A nanobody against a bacterial acyl-CoA dehydrogenase family protein

The target, a bacterial acyl-CoA dehydrogenase family protein or possibly one domain of it: MRFLPTEEQVAFAEAIDEIVEGAGGADIARSWADGDTAAGLALWEQFAELGLLGLRVSEDEGGFGGSLSDLVVVFERLGYHGIPGPYLETVALLPGLVDAATRGELAAGAIATASVDGVA

The starting nanobody, numbered sequentially along its chain: QVQLQESGGGLVQAGGSLRLSCAASGSHLRLFNFGWYRQAPGKEREQVAGIRVRGRTNYADSVKGRFTISRDNDTVYLQMNSLKPEDTAVYYCAAASAFGGRRESDYKYWGQGTQVTVSS

In silico complex, binder last:
Amino acid sequence: MRFLPTEEQVAFAEAIDEIVEGAGGADIARSWADGDTAAGLALWEQFAELGLLGLRVSEDEGGFGGSLSDLVVVFERLGYHGIPGPYLETVALLPGLVDAATRGELAAGAIATASVDGVA
Amino acid sequence: QVQLQESGGGLVQAGGSLRLSCAASGSHLRLFNFGWYRQAPGKEREQVAGIRVRGRTNYADSVKGRFTISRDNDTVYLQMNSLKPEDTAVYYCAAASAFGGRRESDYKYWGQGTQVTVSS
């Protein structure tokens, strides 16, 4: 197993760190824990606009078409920052379980916290 | 937070060459897909070349073998050889975040354009 990230993966990690720090850093999780989700949802929308939420959606469907190793890099940085929100469900789990139209919605930032039970 | 400035356009005779440059500024530029678009008067804007975060390139059929897109840190280039009058257009540099970049609407950042005029 190689321990060196690719140049793209280094760039992903740096972008996540910068975006999170600019959005409030640790204050995002603290506010969320207090019931104030506004900063966390604003960060979610920024990541949707940047395409992070489509990491595992194919390029033909408007996503990044990323690998599992790309996923690991992204989630390690999100976890380091303690970022709240349904990132695991939306980015890692659901793209393999849903149809193409739903993958497009996930890539665009649809929040999927309540809709998994409706999919075969 | 990505700003783009094109240069290198001008008047050139058919069969000639031009090299367009796109100076990019902003943070984490290596996380962006870049493209060159062109728009001739009365026509829809079209992508002539793209370069993805992971280095894959693509070209419109009308320019394959004549145009080459490349990048170097914060600069994106379009080498245009064997120019034809139908290549006359305003050429735009555009950027899409790392987590998108397959559709024109994914390109959120645009330069002001540089005129290329190819005389017969």

All structures and outcomes described here came from computational prediction, and none was measured.

Predicted binding after Arg30Lys + Ala98Gln remained comparable to that of the starting nanobody. The pose shifted, and binder residue 30 in CDR1 moved its salt bridge from target Glu14 to Glu18. In CDR3, Gln98 kept the contact with target Phe12 and added a hydrogen bond to the target's Ala11 backbone. With no net gain, the starting sequence remained the working design.

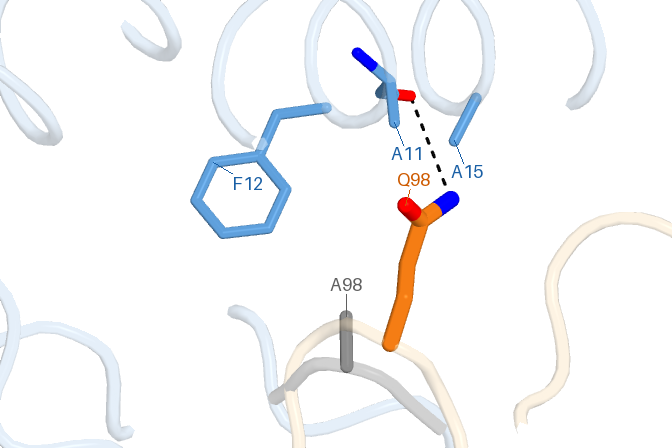
Ala98Gln near target Ala11, Phe12 and Ala15, with the old side chain gray, the new one orange and target residues blue. Dashes in these pictures mark polar contacts in a single prediction; some don't hold up in repeat predictions, and the text doesn't count them.

For Arg54Phe + Ala98Ile + Phe99Trp, the prediction was an improvement, and this became the working design. In a shifted pose, binder Trp99 retained target Phe12, Leu50, Gly51 and Leu52, left Leu55, and reached Ala15, Ile16, Ile19 and Phe47. Its backbone hydrogen-bonded to that of target Leu50, while binder Ser97 lost its bond there. Binder Ile98 stayed against target Phe12, and Phe54 in CDR2 lay against target Glu7 and Glu8, giving up arginine's salt bridges to Glu8 and Asp70. The larger indole plausibly filled the hydrophobic site better, although no mutation was tested alone.

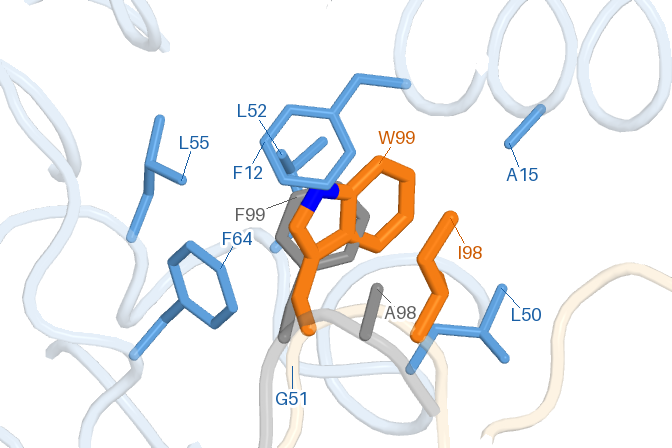
Phe99Trp and Ala98Ile among target Phe12, Ala15, Leu50, Gly51 and Leu52.

The Phe54Met + Gly101Lys variant's predicted grip was neither tighter nor looser, and it was not adopted. Binder Met54 kept target Glu7 but lost Glu8, while Lys101 rested on target Glu59 and Phe64, where glycine had offered little. These changes may have offset each other.

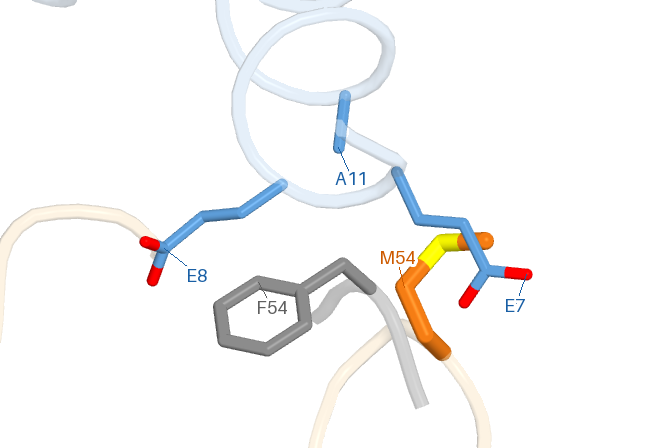
Phe54Met beside target Glu7, Glu8 and Ala11.

Set against the working design, Ser97Tyr + Trp99Leu + Arg103Ser was a large predicted regression and was discarded. No reliable pose emerged, so only the old contacts offered clues. Leucine may have underfilled the tryptophan site, and tyrosine may have crowded target Leu50.

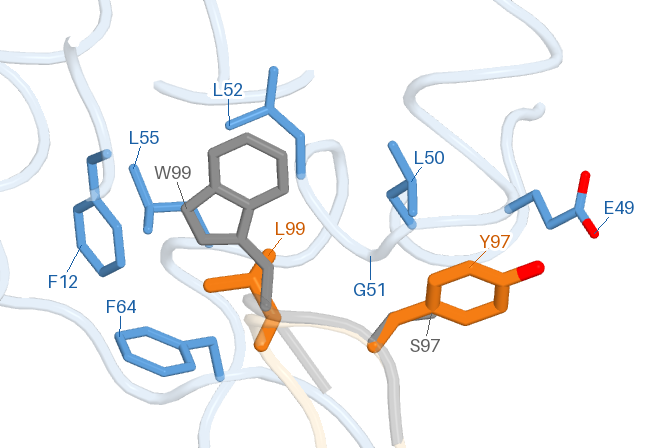
Trp99Leu and Ser97Tyr laid onto the earlier pose, near target Phe12, Glu49 and Leu50.

Modelled binding after Ile98Leu + Arg103His deteriorated, and neither mutation was kept. Binder His103 only grazed target Glu59, whose backbone had accepted a hydrogen bond from arginine. Binder Leu98 still met target Phe12, but its neighbour Trp99 lost target Ala15 and Ile19, suggesting that moving a side-chain branch could disturb adjacent packing.

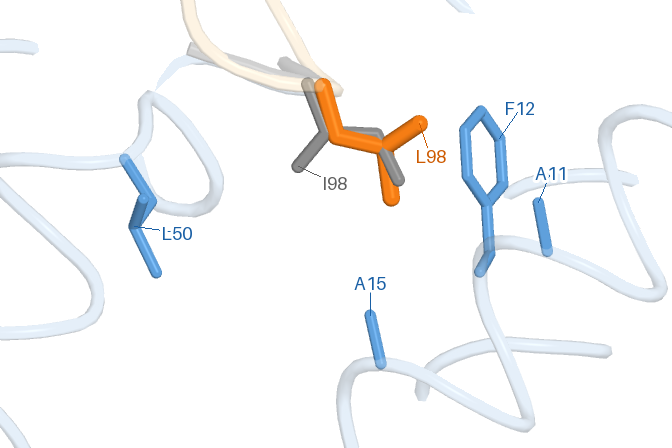
Ile98Leu beside target Ala11, Phe12, Ala15 and Leu50.

For Ser97Trp + Ile98Tyr + Arg103Ala, the prediction was a severe setback, and the design was dropped. The complex could not be modelled with confidence. Aromatic rings may have been too bulky where serine and isoleucine had met target Leu50 and Phe12, and alanine could not supply arginine's side-chain hydrogen bond.

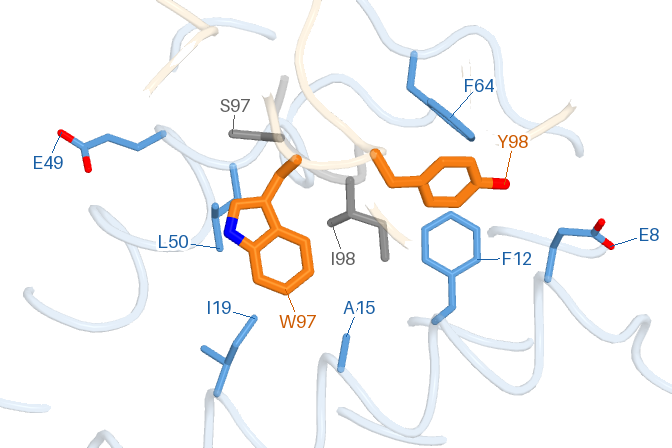
Ile98Tyr and Ser97Trp with target Phe12, Ala15, Glu49 and Leu50.

The Ile98Trp + Trp99Val variant's predicted grip was far looser, with no dependable pose, and it too was dropped. Tryptophan at binder position 98 apparently could not stand in for the one removed from 99, perhaps because adjacent side chains point in different directions.

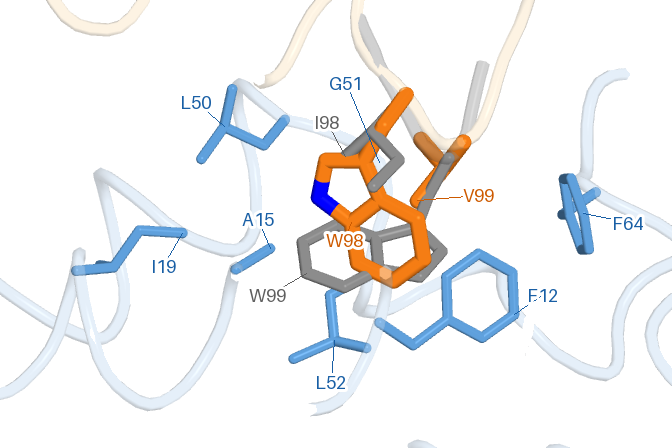
Trp99Val and Ile98Trp laid onto the earlier pose, near target Phe12, Ile19 and Leu50.

Relative to the working design, Leu31Ile + Arg52Pro + Gly101Ile was a computed regression and was set aside. Binder Leu31 had touched target Ala15, Ile19 and Leu50, whereas isoleucine reached only Ala15. Binder Pro52 lost arginine's marginal contacts, and Ile101 met target Glu59. Thinner hydrophobic coverage was a plausible cause, though proline may also have strained CDR2.

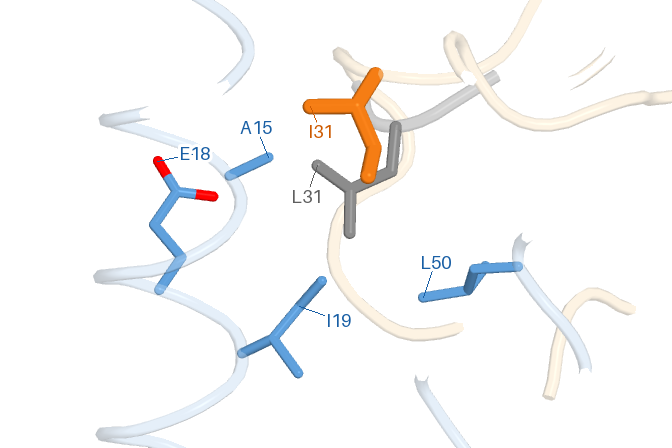
Leu31Ile beside target Ala15, Glu18, Ile19 and Leu50.

Predicted binding after Arg30Tyr + Arg103Tyr weakened, so both arginines stayed. Binder Tyr30 made a hydrogen bond to target Glu18 in place of salt bridges to Glu14 and Glu18. Binder Tyr103 leaned on target Glu59 without the former hydrogen bond. Removing positive charge probably suited this acidic surface poorly, even though binder Arg102 gained a salt bridge to target Glu59.

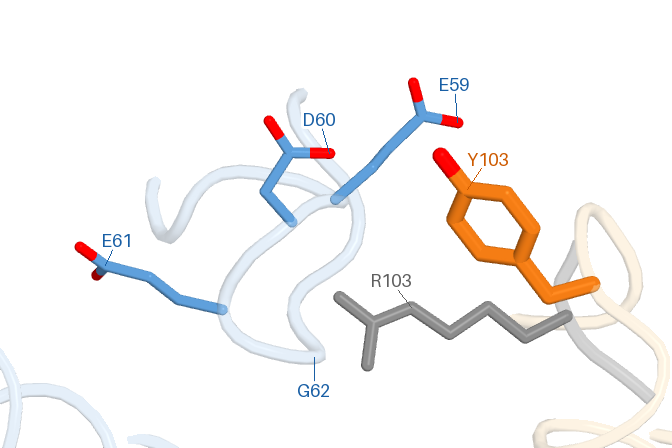
Arg103Tyr beside target Glu59, Asp60, Glu61 and Gly62.

Arg30Leu + Ile98Leu amounted to a predicted setback and was not retained. Binder Leu30 made no lasting contact where arginine had paired with target Glu14 and Glu18, while Leu98 preserved the contact with target Phe12. The missing salt bridges were the most visible explanation, but a cost at position 98 could not be excluded.

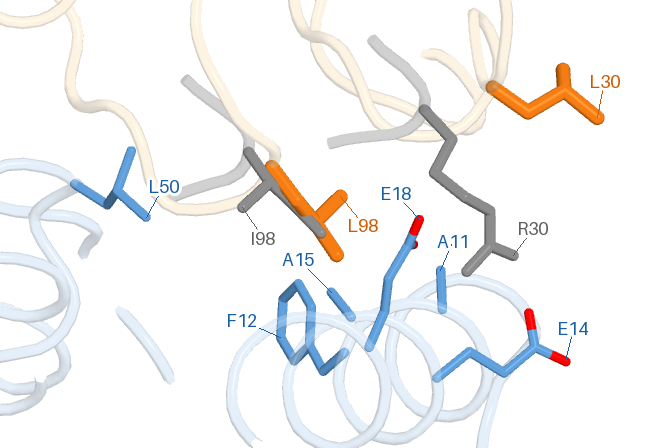
Ile98Leu and Arg30Leu with target Phe12, Glu14 and Glu18.

The Arg30Leu + Ile98Leu + Gly100Tyr variant's modelled grip was looser than that of the working design, which stood. Where glycine had made only glancing contact, binder Tyr100 lay against target Leu50 and Gly51 and hydrogen-bonded to the target backbone at Ala48 and Ala107. However, binder Leu30 again lacked a partner, and Trp99 lost target Ala15 and Ile19. The tyrosine's new contacts did not rescue the two leucine mutations.

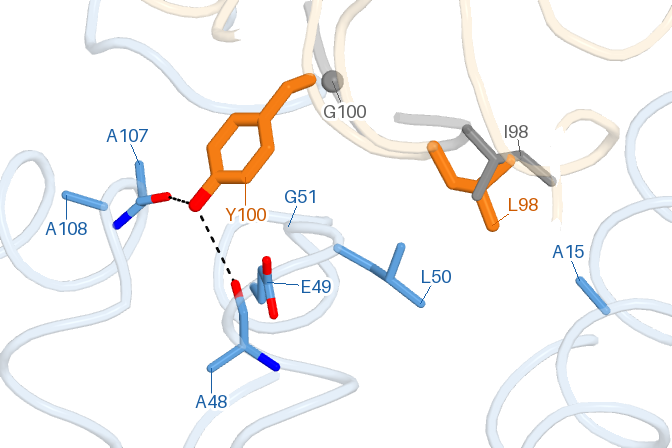
Gly100Tyr and Ile98Leu with target Ala48, Leu50, Gly51 and Ala107.

Compared with the working design, Trp99Val + Gly101Leu was a steep predicted regression and was rejected. No trustworthy pose was found. Valine was probably too short to span the site between target Phe12 and Leu52, although the added leucine may have contributed.

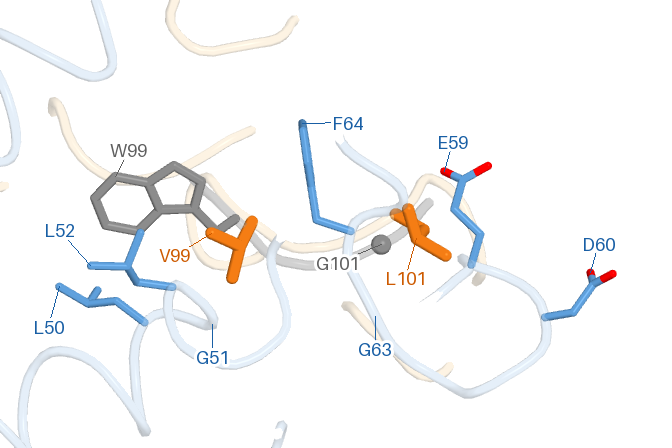
Trp99Val and Gly101Leu laid onto the earlier pose, near target Leu50, Leu52, Glu59 and Gly63.

Computed binding after Ile98Lys + Gly101Asn deteriorated sharply, and the pair was abandoned. Although binder Trp99 remained, the nanobody could not be placed reliably. A charged lysine may have been poorly tolerated beside target Phe12, and asparagine may have altered the loop where glycine had skimmed target Glu59 and Gly63.

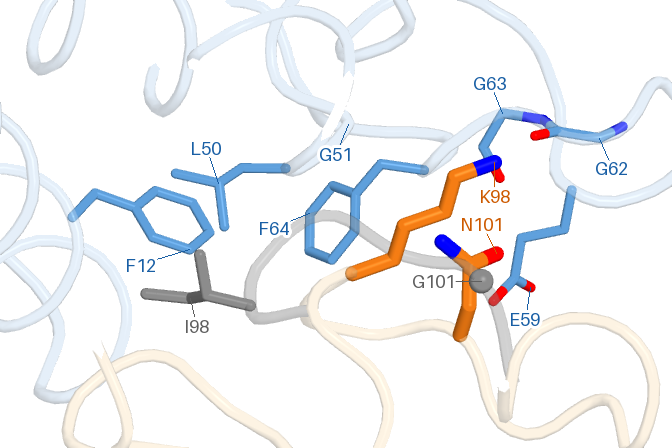
Ile98Lys and Gly101Asn laid onto the earlier pose, near target Phe12, Glu59 and Gly63.

For Val53Ile + Gly101Thr, the prediction was a setback, and neither was carried forward. Binder Ile53, like valine, only brushed target Ala11, while Thr101 settled against target Gly63. Binder Arg30 lost its packing against target Glu18, and Trp99 its backbone bond to target Leu50. That bond had also vanished in the neutral Phe54Met + Gly101Lys design, so the contacts did not clearly explain the result.

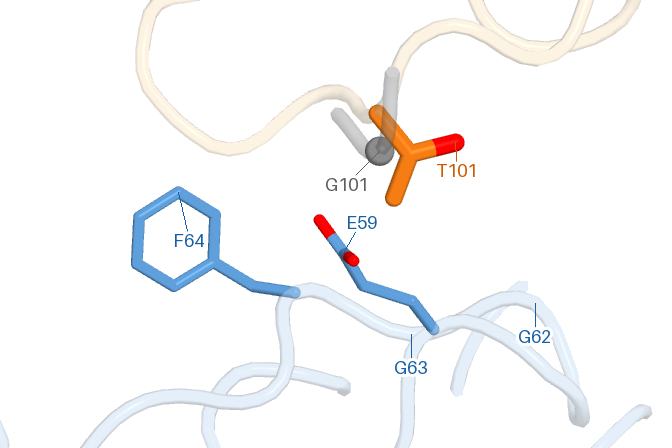
Gly101Thr beside target Glu59, Gly62, Gly63 and Phe64.

The Phe32Tyr + Ser97Ala variant's predicted grip was far tighter, and it became the working design. Binder Phe32 had made no stable contact, but tyrosine hydrogen-bonded to target Glu49 and rested on Leu50. Binder Ala97 kept serine's contact with that leucine, and Trp99 additionally reached target Leu55. A hydroxyl was thus added near a carboxylate and another removed beside a nonpolar side chain, and either or both could have produced the gain.

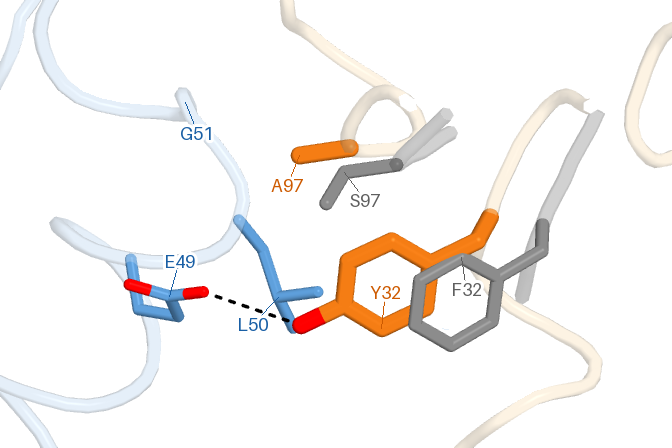
Ser97Ala and Phe32Tyr beside target Glu49, Leu50 and Gly51.

Against this new working design, Trp99Phe + Lys108Ile was a predicted regression and was not kept. Binder Phe99 held the backbone bond to target Leu50 but lost target Ala15, Ile19, Phe47 and Leu55. Binder Ile108 lost lysine's hydrogen bond to the backbone of target Ala108. The smaller ring appeared to fill the site less completely, though both losses may have mattered.

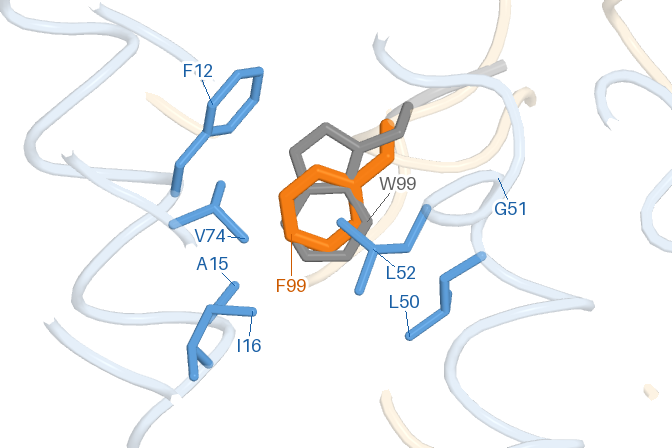
Trp99Phe among target Phe12, Ala15, Ile16, Leu50 and Leu52.

Predicted binding after Arg102Tyr + Tyr109Leu improved, and both mutations entered the working design. Binder Arg102 had formed a salt bridge with target Glu59. Tyrosine instead bonded to that residue through its own backbone, lay against target Glu8 and Phe64, and hydrogen-bonded to Glu8. Binder Arg56 also gained a salt bridge to target Glu7. These additions apparently outweighed the loss of hydrogen bonds from binder Tyr109 and Tyr32 to target Glu49.

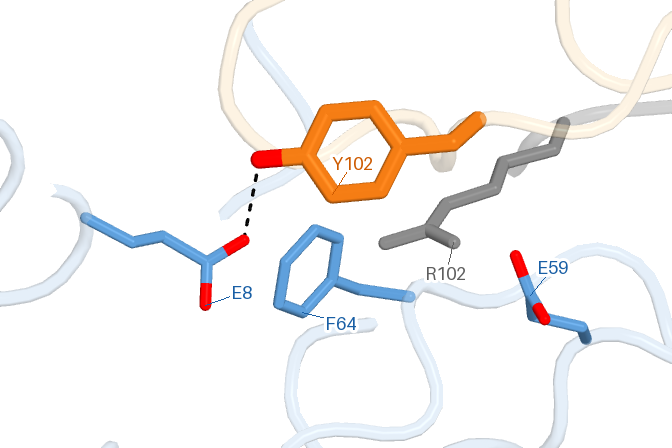
Arg102Tyr with target Glu8, Glu59 and Phe64.

Arg56Thr + Ala97Leu + Arg103Lys amounted to a major predicted setback, gave no credible pose, and was discarded. Threonine could not reproduce the salt bridge to target Glu7, and leucine may have crowded target Leu50. Lysine kept the charge, but perhaps not the geometry, with which arginine had engaged target Glu59 and Asp60.

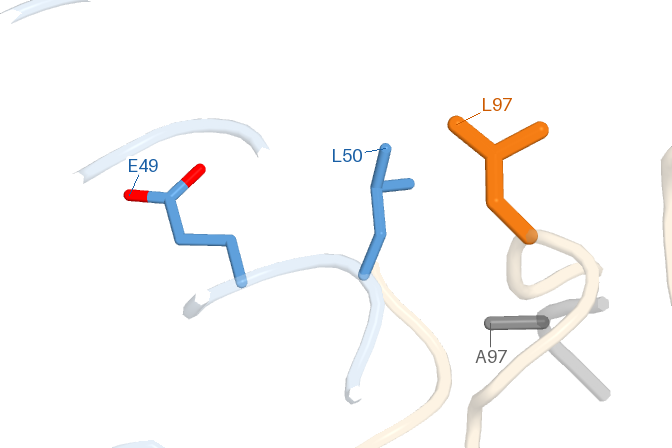
Ala97Leu beside target Glu49 and Leu50.

The Arg30Ile + Ala97Ile + Trp99Leu variant's expected grip was far looser, leaving the working design unchanged. Its placement was too uncertain to assign contacts. Likely liabilities were the loss of charge opposite target Glu18, extra bulk beside target Leu50 and a smaller side chain in the tryptophan site.

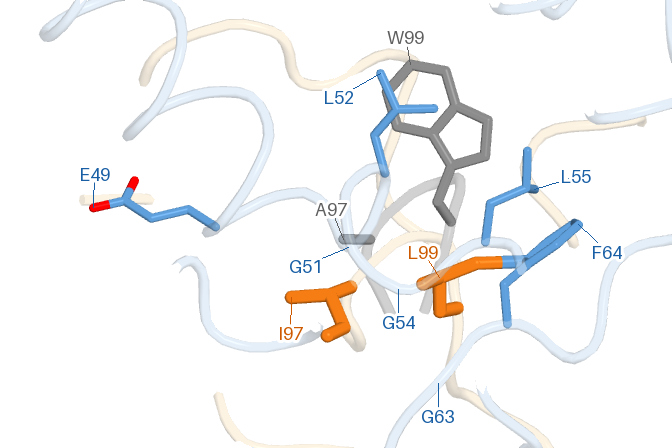
Trp99Leu and Ala97Ile laid onto the earlier pose, near target Glu49, Gly51, Leu52 and Leu55.

The best design overall carried Phe32Tyr + Arg54Phe + Ser97Ala + Ala98Ile + Phe99Trp + Arg102Tyr + Tyr109Leu. It was predicted to bind far better than the starting nanobody, with a confidently modelled interface.

Its sequence: QVQLQESGGGLVQAGGSLRLSCAASGSHLRLYNFGWYRQAPGKEREQVAGIRVFGRTNYADSVKGRFTISRDNDTVYLQMNSLKPEDTAVYYCAAAAIWGGYRESDYKLWGQGTQVTVSS

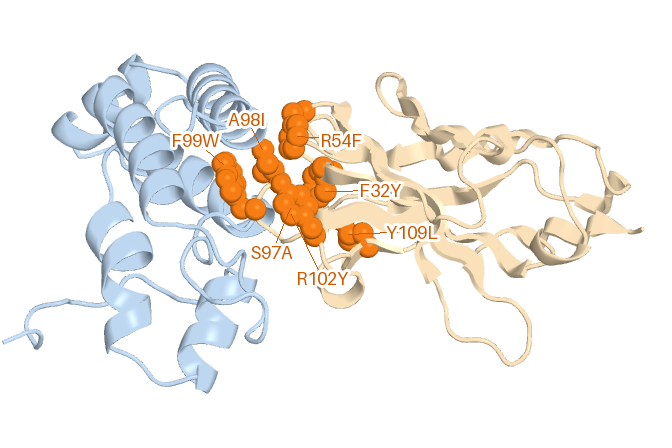
The whole final complex, with the target pale blue, the binder pale orange and side chains that differ from the start as orange spheres.

The predictions favored a hydrophobic centre built around binder Trp99, which spanned target Phe12, Ala15, Ile16, Ile19, Phe47 and Leu50 to Leu52. Around it, they favored binder Ile98 against target Phe12, and binder Leu31, Tyr32 and a small Ala97 against target Leu50. At the acidic rim, the preferred binder placed Arg30 opposite target Glu18, Arg56 opposite target Glu7, and Arg103 opposite target Glu59 and Asp60. Positive charge was not needed everywhere, since improved designs replaced arginines with aromatic Phe54 and Tyr102 near target Glu8.

The predictions ran most strongly against designs with leucine or valine at binder position 99, a bulky residue at 97, or an aromatic residue or lysine at 98. Designs with leucine at 98, or without the positive charge at 30 or 103, also fared worse. Because mutations always came in groups, these preferences remained inferences, but together they favored filling the hydrophobic site without crowding it and keeping complementary charges around its edge.